User: The target is adenosylcobinamide kinase from a Deltaproteobacteria bacterium: MAEKEVIFFTGGARSGKSAAAQLEAEGLEGQLVYLATAEVRDDEMADRVKKHQLVRGARWSTLEEPLDLAGALRSIGEDKGGVLVDCLTLWTSNLLERHHGDVDSILAMVDEFISELQKRRLNVVVVTNETGSGIVPIEPLARSFRDLAGTINQRVAAVADRAYLVVSGLPLRLGKS
The starting antibody Fv is: VH: EVQLQESGAELMKPGASVKISCKATGYDFTGDSVEWIKQRPGHSLEWIGEIFLPFGKLYYNEKVKGKVTFTADASSNTAYMQLSSLTSEDSAVYYCARYHSGKLYWGQGTTLTVSS VL: DIELTQSPATLSVTPGDSVSLSCRASQSVSSFLHWYQQKSHESPRLLIKYASKLISGIPSRFSGSGSGTDFTLSINSVETEDFGVYFCQQSYRLPITFGGGTKLDIK

This is the structural model for those sequences.
């Protein structure tokens, strides 16, 4: 039985990190789950989600979970080839919004997600940004978002088997000790 | 010390508009959301919506879309909720609630009475 | 919208009794369920966040349990100051919703 892996992808806006992460996940066997942290709120967003599903193809199913990533992973059967989590940056924003700056409650949820990753029940590919790309925070809150996002990214990267920085569509393997 | 002070009680006629204020003291105003909650006498709490100040995001309960407008003034540490086209069904106590350090602080409530 | 159903609607007890209040969600809210107390003519007061986390300053006779769809607020040895209305609230999905409340009355 092949050992399950956690693979971490980061990069800046328009770096090609999502495409690189999708290609990594498509290298796995079996059906794949796209675990989206974006929340569908209207018909325009729903239409965009449907178009993304069609581009990904028949191997992929979509699970939308903006908050409880640990619960989402638990709900996915081990018969799935892998899960692509897209993305931690949006997840960080969602957590800030719903926990209202209660860092202890946020970190407890992060620890639960880390625990699920460490079980290696599933192959998991995780996507994030090195900075808050795609989110335009209003000063003075940019600092606390960056600090929390940095903490989440560091903790997920620390438990990953492989980590990549994507620059101009090219994944660079990051060292792990 | 975190404190929220809402504007005082309002007596309004049908069709008018009213603007309820929620002033914060004792913390950084822009650090989190302001929630607005309605409570009619003898009824449960009803979420009206929120303004999430860190990103300037506005969320309205669909049931009040078109009736309610949220604004904020960072220089005065005050959030506002405007209700338009008032009817007797808008008579209620309106609370603002704000988060600081993971704790939720409530205003004292603003009683709005709409009568002909 | 996620519906929260509280039971019983009214609970009459004698001080010293222990009670449990129920909140059921129409779909899973994970642990994003919170409990409030509201006394007559007062603002609501948060008691429990995230199903089971007691708020600083709330007496330890209050506790919460549950996850997913079924949640319980427990009061061990009710005191006269505990009478009022108790609401559950979910923050898992927008719109945020509240339960209909349980009135805790003195017998």
How does it sit?

Model: It has no reliably predicted placement on the target. All structures and binding outcomes here come from a prediction model, not from measurement. Numbering runs sequentially along each chain.

User: What happens with heavy-chain D32E and F55N plus light-chain Y50Q?

Model: Computed binding goes down. These edits lengthen an acid in CDR-H1 and swap aromatics for amides in CDR-H2 and CDR-L2. Neither version docks convincingly, so contacts cannot explain the drop.

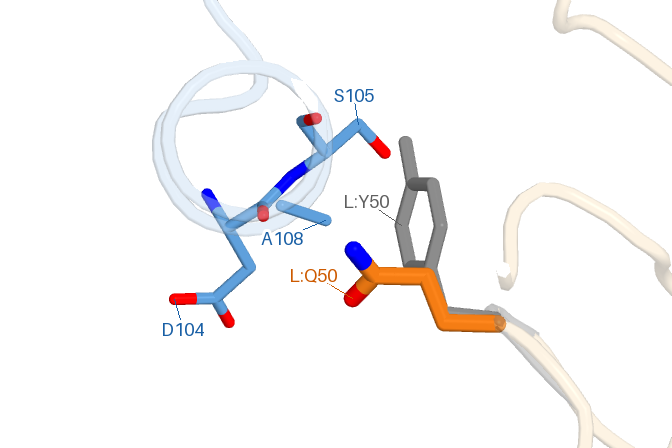
Light-chain Y50Q with target D104, S105 and A108, the old binder overlaid on the new pose (old side chain gray, new orange, target blue). Dashes in these pictures mark polar contacts in a single prediction; only those that persist from model to model count as bonds in the text.

User: And heavy-chain D32Y with F55L?

Model: The pair is predicted to impair binding. An acid turns aromatic and a ring turns aliphatic, but the placement stays uncertain.

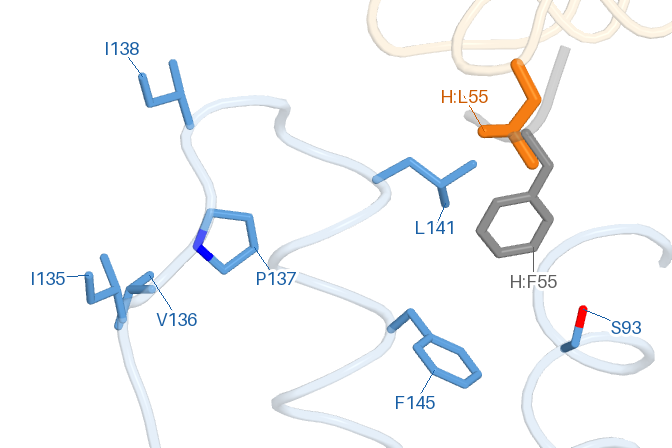
Heavy-chain F55L with target I135, L141 and F145.

User: How about heavy-chain D32H and Y99F with light-chain Y50Q?

Model: This candidate is less likely to bind, by the model. It loses an acid and, in CDR-H3, a hydroxyl, with no dependable contacts to interpret.

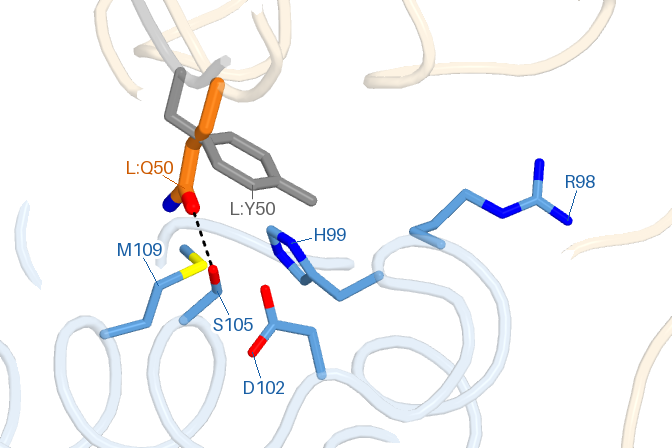
Light-chain Y50Q with target R98, H99 and D102.

User: Heavy-chain D32Y and Y99W with light-chain K53T?

Model: The modelled interaction gets weaker. Larger heavy-chain side chains and one less positive charge in CDR-L2 leave the docking unresolved.

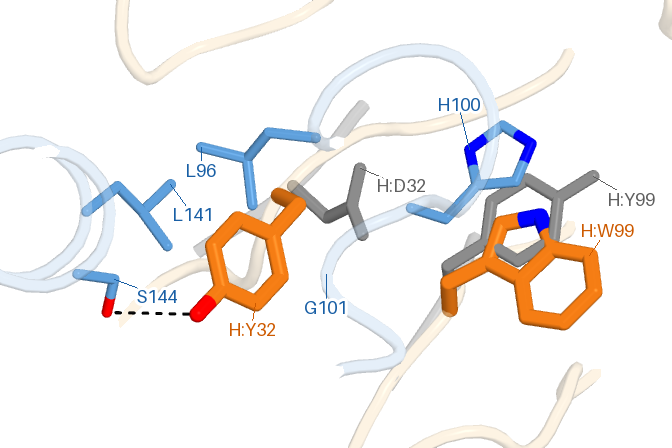
Heavy-chain D32Y and Y99W with target L96, H100 and G101.

User: What about heavy-chain T30L, S33N and Y59Q?

Model: Computed binding falls. A leucine and two amides across CDR-H1 and CDR-H2 yield no trustworthy pose, so the cause is unclear.

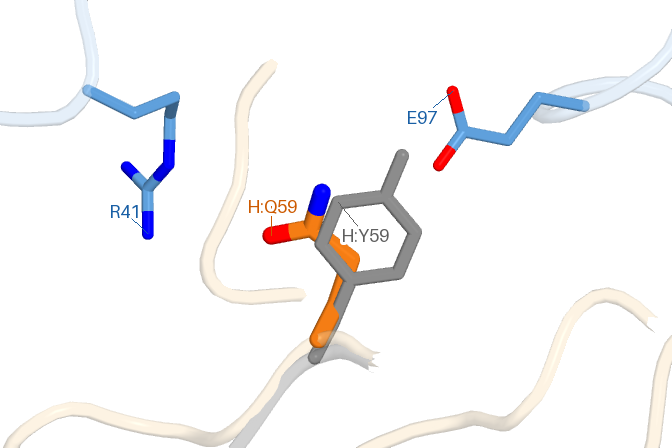
Heavy-chain Y59Q with target R41 and E97.

User: Heavy-chain D32T with light-chain K49F and K53I?

Model: These are predicted to impair binding. Framework K49 and CDR-L2 K53 both turn hydrophobic, again without a settled placement. The start remains the reference.

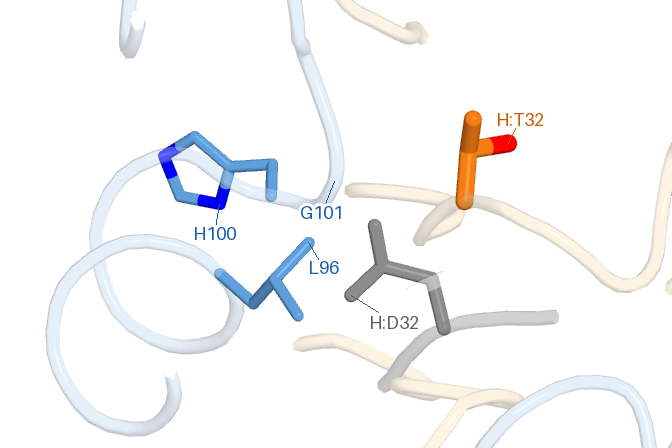
Heavy-chain D32T with target L96, H100 and G101.

User: And heavy-chain D32Y, V34S and Y99W?

Model: Computed binding goes up, and this becomes the reference. A defined pose appears: heavy-chain W99 lies against the target's loop residue H100 and hydrogen-bonds to it, while Y32 grazes it. S34 makes no lasting contact. The same aromatics fare worse alongside light-chain K53T, so V34S may help indirectly, keeping K53 may matter, or both.

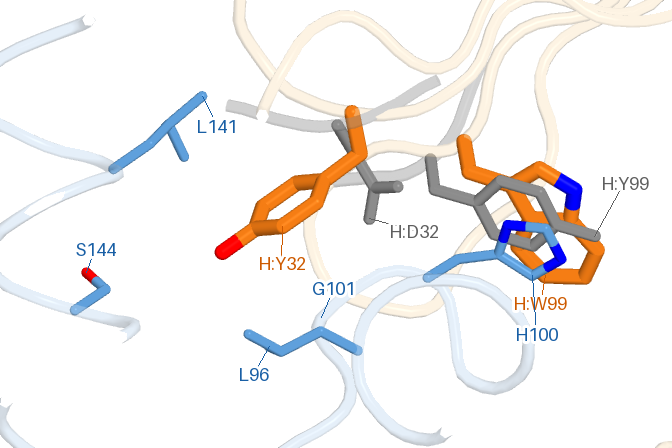
Heavy-chain D32Y and Y99W with target H100, G101 and L141.

User: What do heavy-chain G31Q and G102R do?

Model: The modelled interaction gets much weaker, and the pose becomes unreliable. In the reference, G31 only brushes target L141, and G102 in CDR-H3 has no steady partner. Glycine may provide room or backbone shapes these loops need.

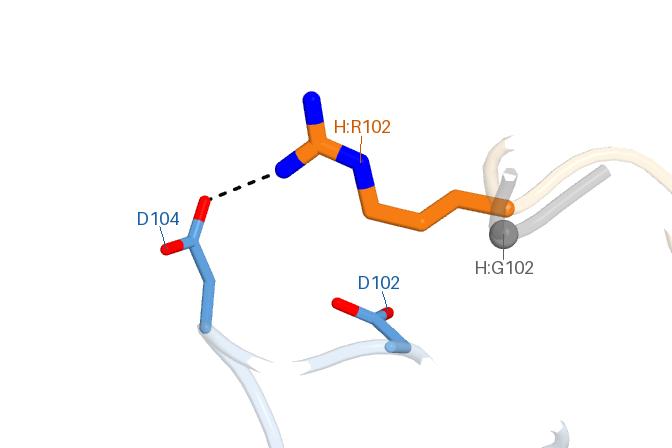
Heavy-chain G102R with target D102 and D104.

User: Heavy-chain S33D and G56K with light-chain Y92R?

Model: Binding is less likely, by the model, and the placement turns uncertain. In the reference, heavy-chain S33 hydrogen-bonds to target H100, while G56 has no stable contact. Light-chain Y92 in CDR-L3 rests against target E65 and L67, hydrogen-bonding to E65 and, through its backbone, R98. Losing that ring could hurt, but three charges arrive together.

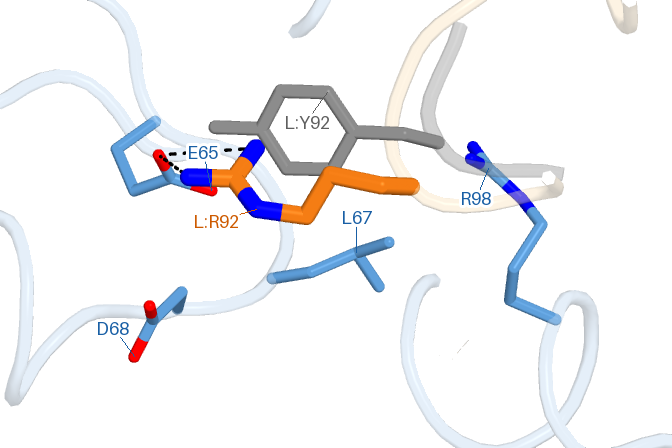
Light-chain Y92R with target E65, L67, D68 and R98.

User: How does heavy-chain S33T with light-chain I96Y fare?

Model: It is predicted to improve binding, and both edits carry forward. Heavy-chain T33 gives up serine's hydrogen bond and just skims target H100. In CDR-L3, where I96 has no steady contact, Y96 lies along target R98 and hydrogen-bonds to it. Tyrosine suits arginine's flat, polar end, a plausible but unisolated source of the gain.

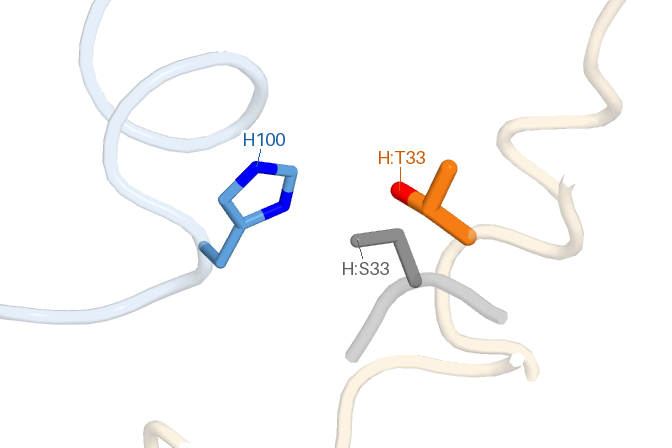
Heavy-chain S33T with target H100.

User: Light-chain Y92F and L94I?

Model: Computed binding is about level, so the reference stands. F92 loses its contact with target E65 but keeps L67, D68 and the backbone bond to R98. I94 still meets target E39 and trades R41 for R98. The tyrosine hydroxyl looks dispensable, unless I94 compensates.

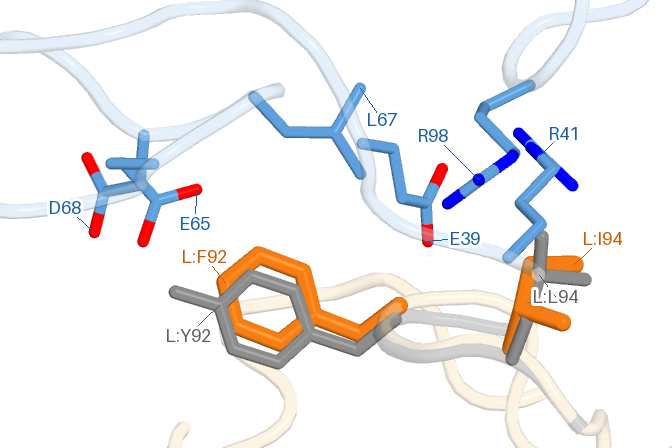
Light-chain Y92F and L94I with target E39, E65, L67 and R98.

User: Heavy-chain E50Q and F52T with light-chain S91M?

Model: Computed binding drops sharply, leaving no credible pose. E50Q removes a like charge near target E97, which could be helpful. However, F52T removes a CDR-H2 ring lying against target E97 and L141, and S91M adds bulk where the light-chain backbone bonds to target R98. Either might outweigh any relief.

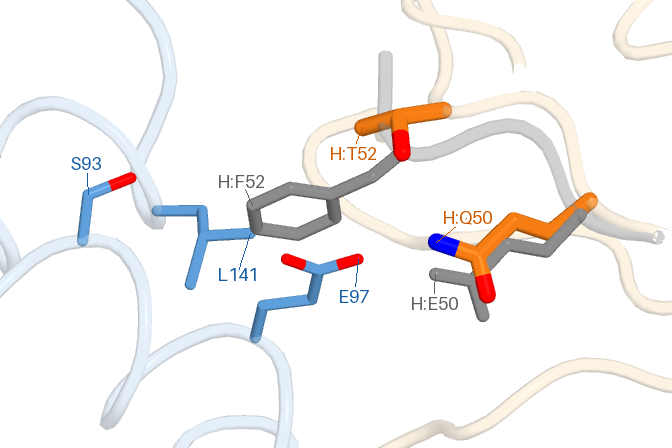
Heavy-chain F52T and E50Q with target S93, E97 and L141, the candidate overlaid on the earlier pose.

User: What about heavy-chain F55L and Y59H with light-chain L94W?

Model: The modelled interaction gets stronger, making this the reference. Heavy-chain L55 gives up the contact with target F145, and H59 exchanges packing against R41 for a hydrogen bond to E97. Where light-chain L94 simply touches target E39 and R41, W94 hydrogen-bonds to E39 and lies against R41 and R98. Both new rings can donate hydrogen bonds to acids, which may explain the gain.

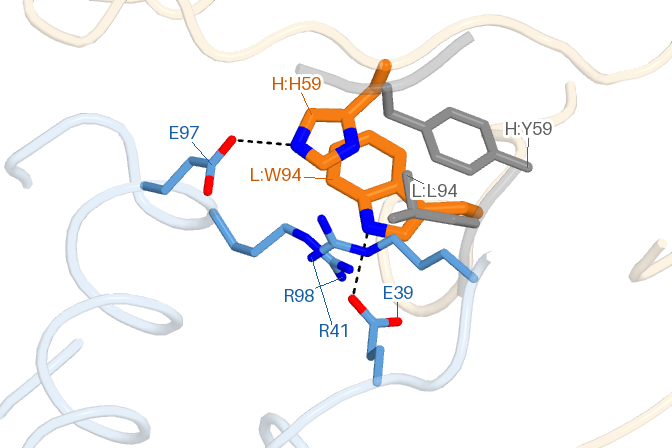
Light-chain L94W and heavy-chain Y59H with target E39, R41, E97 and R98.

User: Heavy-chain F52L with light-chain K49R?

Model: This candidate is far less likely to bind, by the model. Light-chain R49 keeps the salt bridge to target D102 and adds a bond to H99's backbone. Heavy-chain L52 retains target E97 but loses L141, Y32 leaves H100, and H59 switches from E97 to R41. Despite new contacts with target P140 and S105, the smaller side chain may unseat the heavy chain.

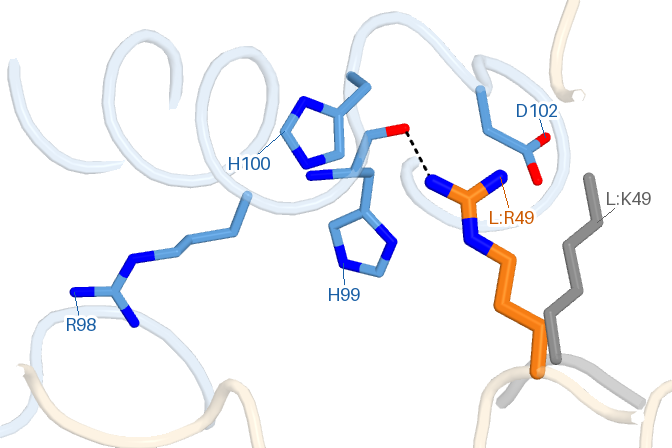
Light-chain K49R with target R98, H99, H100 and D102.

User: Heavy-chain K57N with light-chain Y50P?

Model: Computed binding rises, and both join the reference. In CDR-H2, N57 replaces a salt bridge to target E97 with a hydrogen bond. Light-chain P50 only grazes target S105, giving up tyrosine's contacts with H99 and the R98 backbone. Also lost are bonds from heavy-chain H59 to E97, light-chain K49 to D102 and light-chain K53 to S105. Heavy-chain G102 gains a backbone-to-backbone bond with target H100. That hints at a better fit, though the contacts do not clearly explain the result.

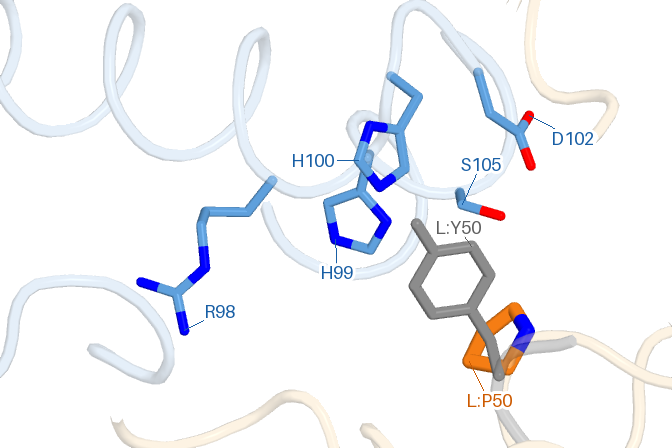
Light-chain Y50P with target R98, H99 and S105.

User: Heavy-chain Y32S and F52I with light-chain S30G?

Model: They are predicted to impair binding severely, and the pose is no longer dependable. They remove the heavy-chain rings against target H100, E97 and L141, plus a CDR-L1 serine hydrogen-bonded to target D68. Any of these losses could contribute.

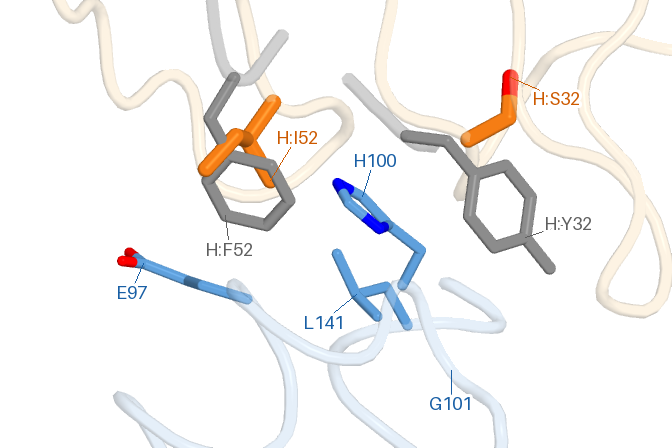
Heavy-chain F52I and Y32S with target E97, H100 and L141.

User: Which design is best overall, and what does this target want?

Model: The best carries heavy-chain D32Y, S33T, V34S, F55L, K57N, Y59H and Y99W with light-chain Y50P, L94W and I96Y. Its predicted binding is far better than the start's, and its modelled interface is confident.
Its sequence is: VH: EVQLQESGAELMKPGASVKISCKATGYDFTGYTSEWIKQRPGHSLEWIGEIFLPLGNLHYNEKVKGKVTFTADASSNTAYMQLSSLTSEDSAVYYCARWHSGKLYWGQGTTLTVSS VL: DIELTQSPATLSVTPGDSVSLSCRASQSVSSFLHWYQQKSHESPRLLIKPASKLISGIPSRFSGSGSGTDFTLSINSVETEDFGVYFCQQSYRWPYTFGGGTKLDIK

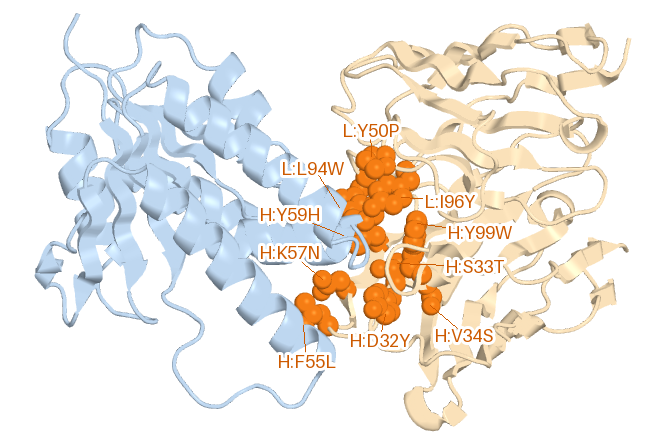
The final complex, target pale blue and binder pale orange, with side chains changed from the start as orange spheres.

The predictions favor aromatics around the target's helix end at E97 to H99 and the adjoining H100. Heavy-chain Y32 and W99 flank H100, supported by T33, while F52 spans E97 and L141. Light-chain W94 and Y96 meet R98, as do the backbones of S91 and Y92. A ring at light-chain 92 covers target L67, and F32 contacts L67, H99 and M109.

For the target's acids, they favor hydrogen-bond donors or positive charges: heavy-chain N57 for E97, and light-chain S30 for D68, R93 for E65 and K53 for D102.

They argue against shrinking heavy-chain F52, enlarging heavy-chain G31 and G102, or giving up the ring at light-chain 92, though each warning comes from edits made in combination.